Engineer: The target is a peptidase M15A C-terminal domain-containing protein: MTNLSPHFTLNEMTVTSTGLNNQPTPAHLANLKVAAAGMEKVRAALGKPILVNSAYRSAAVNRRVGGVPTSAHCQGYAVDFRVSGMTPLEICRALVKAGIKFDQLIEEGTWTHISFDPRMRGQVLTMRNGKYFAGLRS

The starting nanobody is: EVQLVESGGGLVQPGRSLTLSCAASGFLASYYDMGWYRQAPGKQRELVAAIDGVITYYADSVKGRFTISRDNAKNSIYLQMNSLRPEDTALYYCAAEGPSSPKKKYWGQGTQVTVSS

Modelled complex:
Amino acid sequence: MTNLSPHFTLNEMTVTSTGLNNQPTPAHLANLKVAAAGMEKVRAALGKPILVNSAYRSAAVNRRVGGVPTSAHCQGYAVDFRVSGMTPLEICRALVKAGIKFDQLIEEGTWTHISFDPRMRGQVLTMRNGKYFAGLRS
Amino acid sequence: EVQLVESGGGLVQPGRSLTLSCAASGFLASYYDMGWYRQAPGKQRELVAAIDGVITYYADSVKGRFTISRDNAKNSIYLQMNSLRPEDTALYYCAAEGPSSPKKKYWGQGTQVTVSS
């Protein structure tokens, strides 16, 4: 078991339902360690274990799911996750209140998306029916 | 209403250049991963170029000839196409997808590029 950080393993950060090879390149692995370090702060702020739905997507996995190669997931900077007993809205509100630094934080309806790519724009978004809106909404 | 409107296509001779534009309305393009796709007759739609902030992607067939760019103030992306070849003939589409999941993409209507003598 390879740890990227105290609470996040390579295996959970490379989980895929596609059956395809999802091992990161050395450059993407370095980025995934940045994401894992960011997720440690998320975990500390929420005080609860993080359940990773999806994080790194290799080029092969990304092609299978129809995504563009520039995605933060393909670069190793993004994590889609959930926390048992918290809604995505509750998660996002808590992280904003805690002052967590990120590039994007998105309330996706049934999961939360966070990214730590170098732009660090601090965007907070809500997704409904494929459309992205600024801010959090009930 | 979410819209992507492409423009700038046309008929050009081999070796010439065109600039395609895609104007977004009803959403802010900066929230999305944006790209240009093309579909030649009888072929599958293929990703040509994509942009996410400072990171760009180009298909091998267009590297060194095409440049994607974004102007957030105009809520638009562009494709500069240089050294055009007959095999670049296609309907070119602008697309937007969410940063987390590619399940929902928004597509423009397309703009035709025809490269022939």
């Amino acid at each position: 078991m390879t740890n990227l950080s105290p609470h996040f393993t390579l295996n959970e950060m490379t989980v895929t339902s596609t059956g395809l090879n999802n091992q990161p390149t050395p450059a993407h692995l370095a980025n995934l360690k940045v994401a894992a370090a960011g997720m440690e702060k998320v975990r500390a702020a929420l005080g609860k274990p993080i359940l990773v739905n999806s994080a790194y997507r290799s080029a092969a996995v990304n092609r299978r799911v129809g995504g563009v190669p520039t995605s933060a997931h393909c670069q190793g900077y993004a994590v889609d996750f959930r926390v048992s007993g918290m809604t995505p809205l509750e998660i996002c509100r808590a992280l904003v209140k805690a002052g967590i630094k990120f590039d994007q934080l998105i309330e996706e309806g049934t999961w939360t998306h966070i990214s730590f790519d170098p732009r660090m724009r601090g965007q907070v978004l809500t997704m409904r029916n494929g459309k992205y809106f600024a801010g959090l909404r009930s | 209403e979410v819209q992507l409107v492409e423009s700038g296509g046309g008929l050009v001779q081999p070796g010439r250049s065109l600039t395609l534009s895609c104007a977004a309305s009803g959403f802010l393009a900066s929230y999305y991963d944006m790209g240009w796709y093309r579909q030649a007759p009888g072929k599958q739609r293929e990703l040509v170029a994509a942009i996410d902030g400072v990171i760009t992607y180009y298909a091998d067939s267009v590297k060194g000839r095409f440049t994607i760019s974004r102007d957030n103030a105009k809520n638009s992306i562009y494709l500069q196409m240089n050294s055009l070849r007959p095999e670049d003939t296609a309907l070119y589409y602008c697309a937007a997808e969410g940063p987390s999941s590619p399940k929902k993409k928004y597509w423009g209507q397309g703009t035709q590029v025809t490269v022939s003598s």

What does the site look like?

Analyst: Numbering is sequential along each chain, with no antibody scheme. The target's Gly66 to Ser71 loop meets CDR2, CDR3 and nearby binder residues. Target strands carrying Gln123, Leu125 and Tyr132 face CDR1, while target Arg119 and Glu108 offer charged partners. All structures and binding outcomes here are predictions, unsupported by experiment.

Engineer: In CDR1, Tyr32 lies against target Tyr132 and hydrogen-bonds to its backbone. Is the Y32H variant worth pursuing for binding?

Analyst: No, it is predicted to bind worse, and no reliable pose emerges. The shorter histidine may fail to reproduce tyrosine's packing and hydrogen bond. Tyr32 stays.

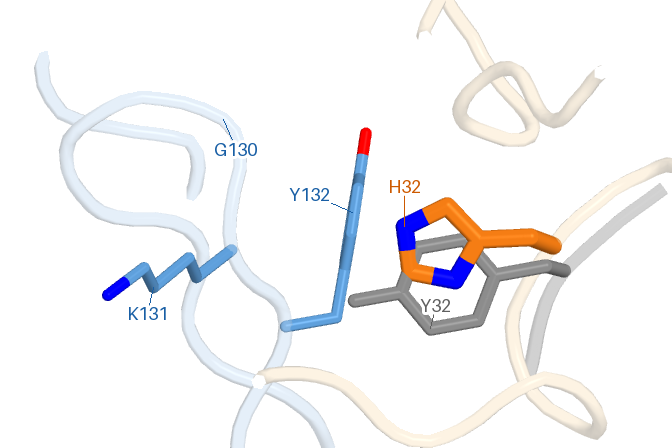
Y32H is shown with the old side chain in gray, the new one in orange, and target Gly130, Lys131 and Tyr132 in blue. Here and below, any dashes link polar atoms that lie close in one sampled model; only those that persist from model to model count as bonds in the text.

Engineer: Thr56 in CDR2 only grazes target Thr70. What is the expected outcome of T56E?

Analyst: Likely comparable to the start, so Thr56 stays. Glutamate is just as peripheral, which may explain the indifference. Elsewhere, like charges approach: binder Asp52 nears target Asp117, and binder Arg70 nears target Arg119.

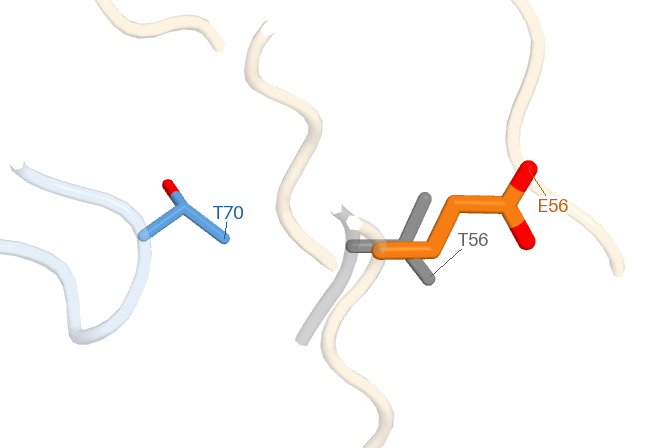
T56E is shown beside target Thr70.

Engineer: Gly98 in CDR3 makes faint contact with target Tyr132. Could G98F give the binder a tighter hold?

Analyst: Yes, a tighter hold is predicted. Phenylalanine rests against target Gly130 and Tyr132, plausibly covering surface that glycine leaves bare. Binder Asp33 and Ala50 also gain contact with target Ser71 and Thr70, respectively, while binder Tyr31 and Pro99 lose target Ala134 and Gln104, and binder Asp52 nears the like-charged target Asp117. This becomes the best design so far.

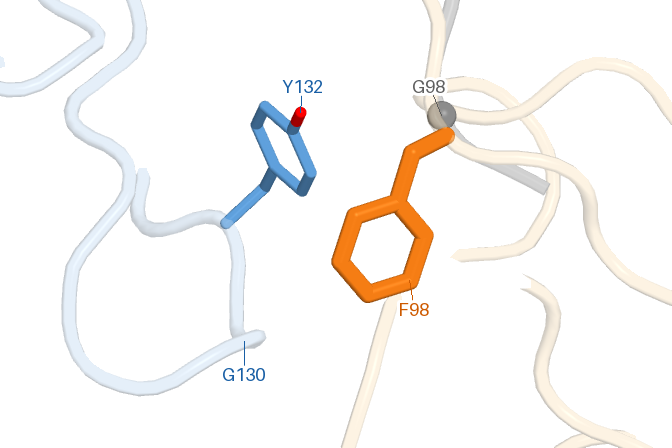
G98F is shown with target Gly130 and Tyr132.

Engineer: In that design, CDR2's Ile55 touches target Thr70 and Gln75. Tighter or looser binding after I55V?

Analyst: Neither, really, in the prediction. The smaller valine keeps target Thr70 but loses Gln75, suggesting that the latter contact adds little. Ile55 stays.

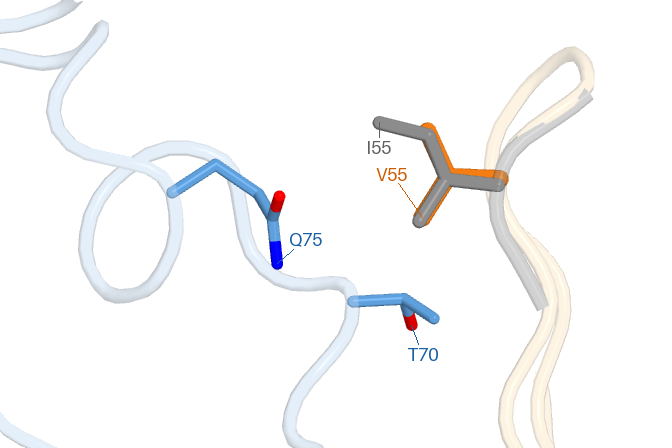
I55V is shown with target Thr70 and Gln75.

Engineer: In CDR3, Pro102 sits against target Arg57 and Val65, and binder Lys103 also meets that valine. Evaluate P102N with K103R: better binder, worse binder, or equivalent?

Analyst: A far worse predicted binder, with no dependable pose, so neither substitution is kept. Losing proline's rigid ring may loosen the loop, but this variant cannot apportion the blame.

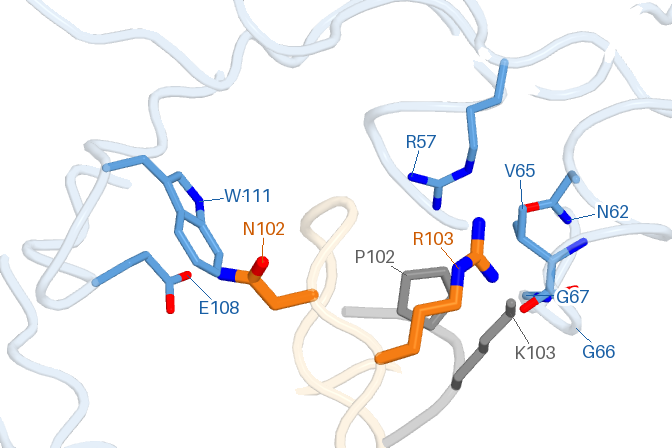
P102N and K103R are laid onto the earlier design's pose, near target residues including Arg57, Val65, Gly66 and Gly67.

Engineer: Tyr31 in CDR1 lies across target Gln123, Leu125 and Tyr132. Is Y31S worth pursuing?

Analyst: No, predicted binding is far worse, and the binder cannot be placed with confidence. Serine keeps a hydroxyl but is probably too small to cover the strands as the aromatic ring does. Tyr31 stays.

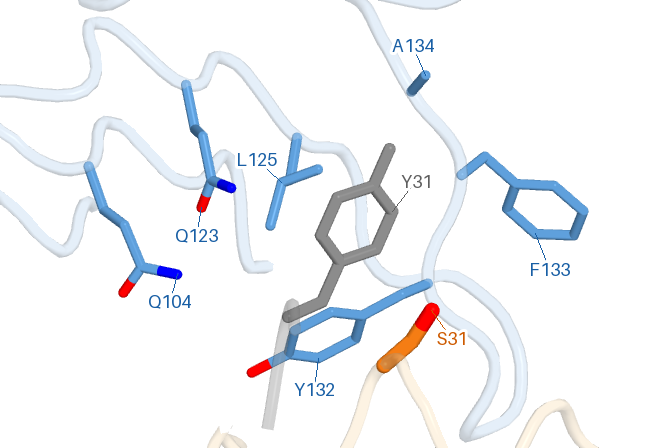
Y31S is shown with target residues including Gln123, Leu125 and Tyr132.

Engineer: The backbone of CDR1's Gly26 hydrogen-bonds to target Lys131. How is G26M expected to compare with the best design so far?

Analyst: Likely impaired by a large margin, with no trustworthy pose. Since the contact uses backbone, glycine may allow a conformation or close approach that methionine hinders. Gly26 stays.

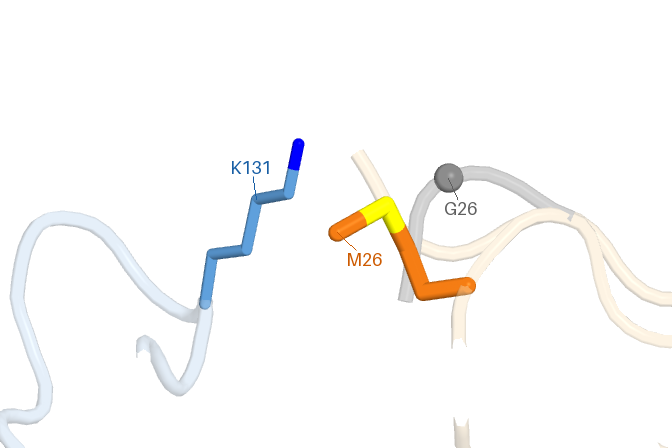
G26M is laid onto the earlier design's pose beside target Lys131.

Engineer: Pro99 in CDR3 nestles against target Ile106 and Tyr132. Could P99R tighten the hold?

Analyst: No, the predicted hold is far looser, and the new contacts are uncertain. A long, positively charged side chain may be hard to accommodate in this partly nonpolar spot. Pro99 stays.

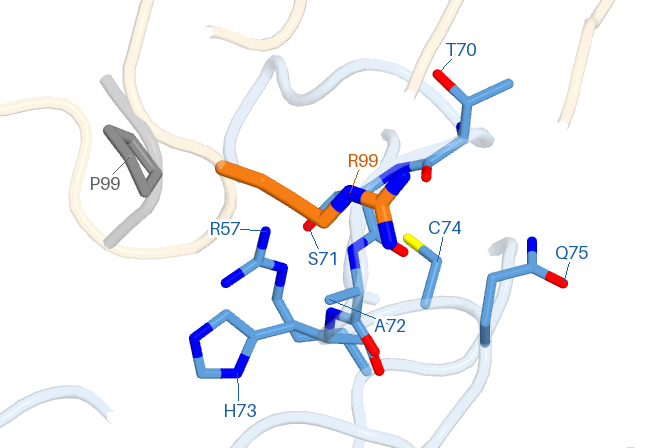
P99R is laid onto the earlier design's pose, with target Arg57 and Thr70 through Gln75.

Engineer: Binder Tyr31 covers target Gln123, Leu125 and Tyr132. CDR3's Glu97 contacts target Gly67 and Val68, hydrogen-bonding to the latter's backbone. Tighter or looser after Y31I with E97L?

Analyst: Much looser, as modelled, with no settled pose. Isoleucine lacks the flat ring, and leucine's side chain cannot hydrogen-bond. Either loss could matter. Y31S points to sensitivity at position 31, but the cost of E97L is unresolved. Both substitutions are dropped.

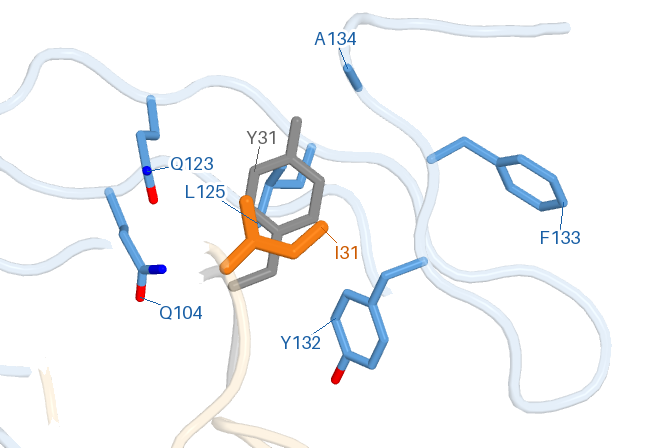
Y31I is shown with target residues including Gln123, Leu125 and Tyr132.

Engineer: Ala29 in CDR1 has no consistent contact with the target. Does A29L make a better binder, a worse one, or an equivalent?

Analyst: A better binder, by prediction. Leucine has no consistent target contact either, so contacts do not explain the gain. It might support CDR1's shape from within. A29L joins G98F in the best design so far.

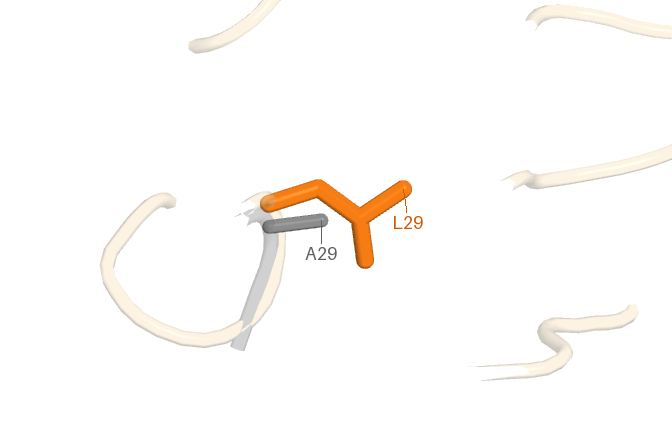
A29L is shown with no target residue close enough to draw.

Engineer: CDR3's Pro102 still touches target Arg57 and Val65. Is P102N alone worth pursuing?

Analyst: No, it is predicted to bind far worse, with no reliable pose. P102N is thus damaging without K103R, whose own effect remains unknown. Proline probably supplies both loop shape and packing, and it stays.

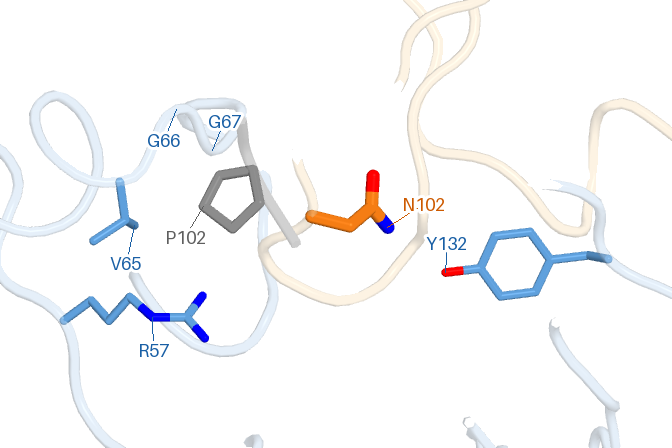
P102N is shown with target Arg57, Val65, Gly66, Gly67 and Tyr132.

Engineer: Neither Leu28 in CDR1 nor Val54 in CDR2 steadily engages the target. What is the expected outcome of L28T with V54G?

Analyst: Predicted binding is likely improved relative to the best design so far. Binder Thr28 still lacks a regular partner, Gly54 brushes target Arg119, and binder Asp52 is no longer close to target Asp117. Reduced charge repulsion or an easier CDR2 turn might help, but neither substitution can be credited alone. Both carry forward.

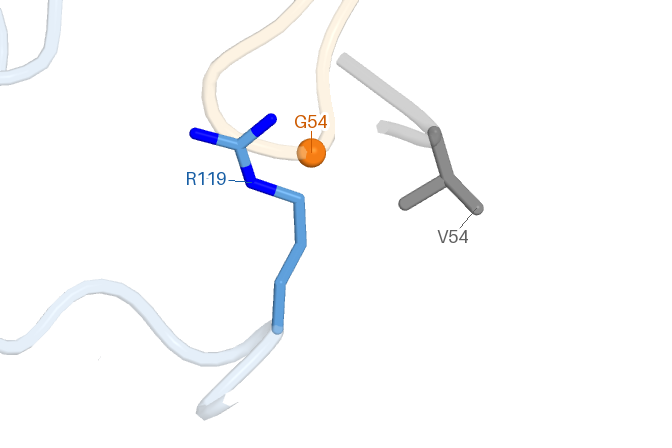
V54G is shown near target Arg119, with the old binder laid onto the new pose.

Engineer: Binder Gly54 skims target Arg119, and CDR3's Ser101 lightly meets target Trp111. Could G54I with S101F give a tighter hold?

Analyst: No, a far looser hold is predicted. Binder Phe101 rests on target Trp111, while binder Ile54 has no stable contact. A branched residue may strain the CDR2 turn, or phenylalanine may disturb CDR3, but their effects cannot be separated. Neither is kept.

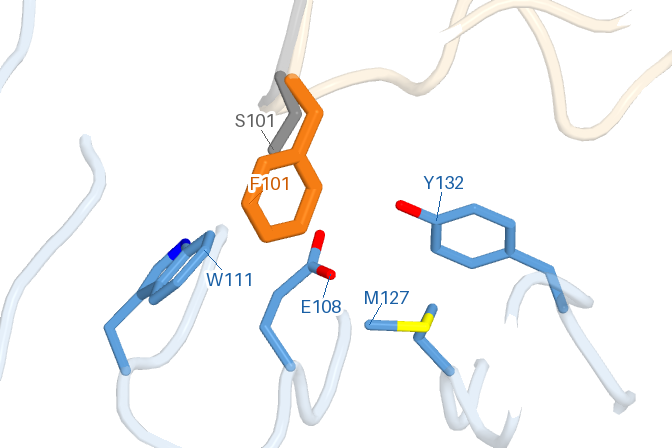
S101F is shown with target Glu108, Trp111, Met127 and Tyr132.

Engineer: Binder Pro99 still contacts target Ile106 and Tyr132. Tighter or looser after P99H?

Analyst: Neither, really, as computed. Histidine's backbone hydrogen-bonds to target Arg57 and Tyr132. The residue also hydrogen-bonds to target Gln104 and lies against target Gln104, His113 and Tyr132. Binder Pro102 gains target Gly66 and Gly67, but binder Ser100 loses its hydrogen bond to target Glu108. Gains and losses may cancel, and Pro99 stays.

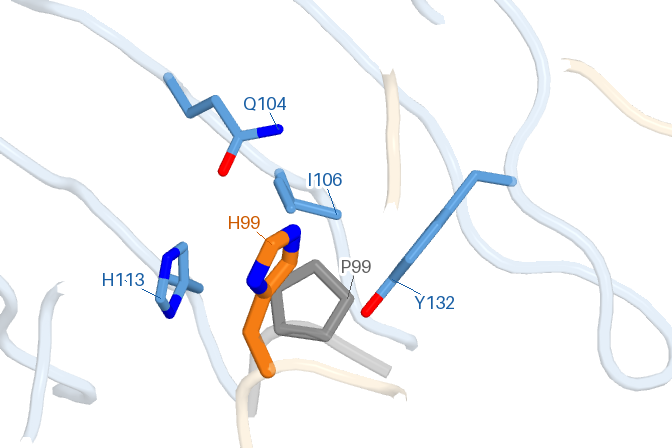
P99H is shown with target Gln104, Ile106, His113 and Tyr132.

Engineer: The backbone of CDR1's Ser30 hydrogen-bonds to target Arg121. Evaluate S30D: better, worse, or equivalent?

Analyst: Equivalent in predicted binding. Aspartate keeps that bond, adding a salt bridge to target Arg121 and a hydrogen bond to target Gln123. The cost of shedding water from these groups may offset the gain. Ser30 stays.

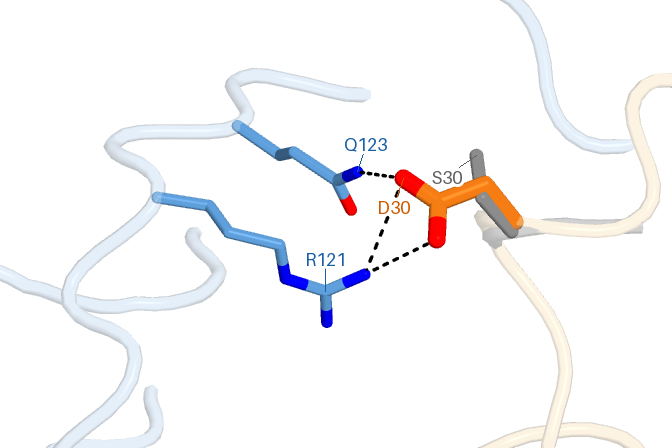
S30D is shown with target Arg121 and Gln123.

Engineer: Which design ranks highest overall?

Analyst: The one carrying L28T, A29L, V54G and G98F. Its predicted binding is far better than the start's, with a confidently modelled interface. Its sequence is: EVQLVESGGGLVQPGRSLTLSCAASGFTLSYYDMGWYRQAPGKQRELVAAIDGGITYYADSVKGRFTISRDNAKNSIYLQMNSLRPEDTALYYCAAEFPSSPKKKYWGQGTQVTVSS

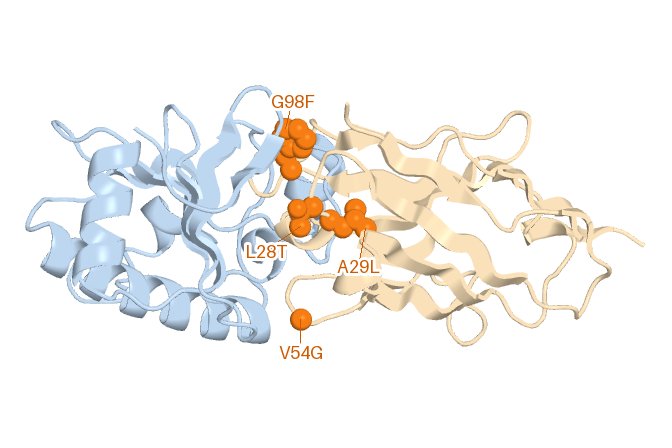
The final complex is shown with the target in pale blue, the binder in pale orange, and side chains that differ from the start as orange spheres.

Engineer: What does this target want from a binder?

Analyst: The predictions favor aromatic binder residues around target Tyr132: Tyr31, Tyr32 and Phe98. They also favor binder Gly26 and Pro102, and accept proline or histidine at 99. Leucine at 29 helps, as does Thr28 together with Gly54, despite little direct contact. The modelled interface also pairs binder Asp52 with target Arg119, binder Glu97 with the backbone of target Val68, and binder Ser100 with target Glu108, though no variant isolates their worth.

The predictions argue against shrinking the CDR1 tyrosines, and against methionine at 26, arginine at 99, asparagine at 102, or G54I combined with S101F. Extra polar contacts alone do not guarantee a better predicted hold.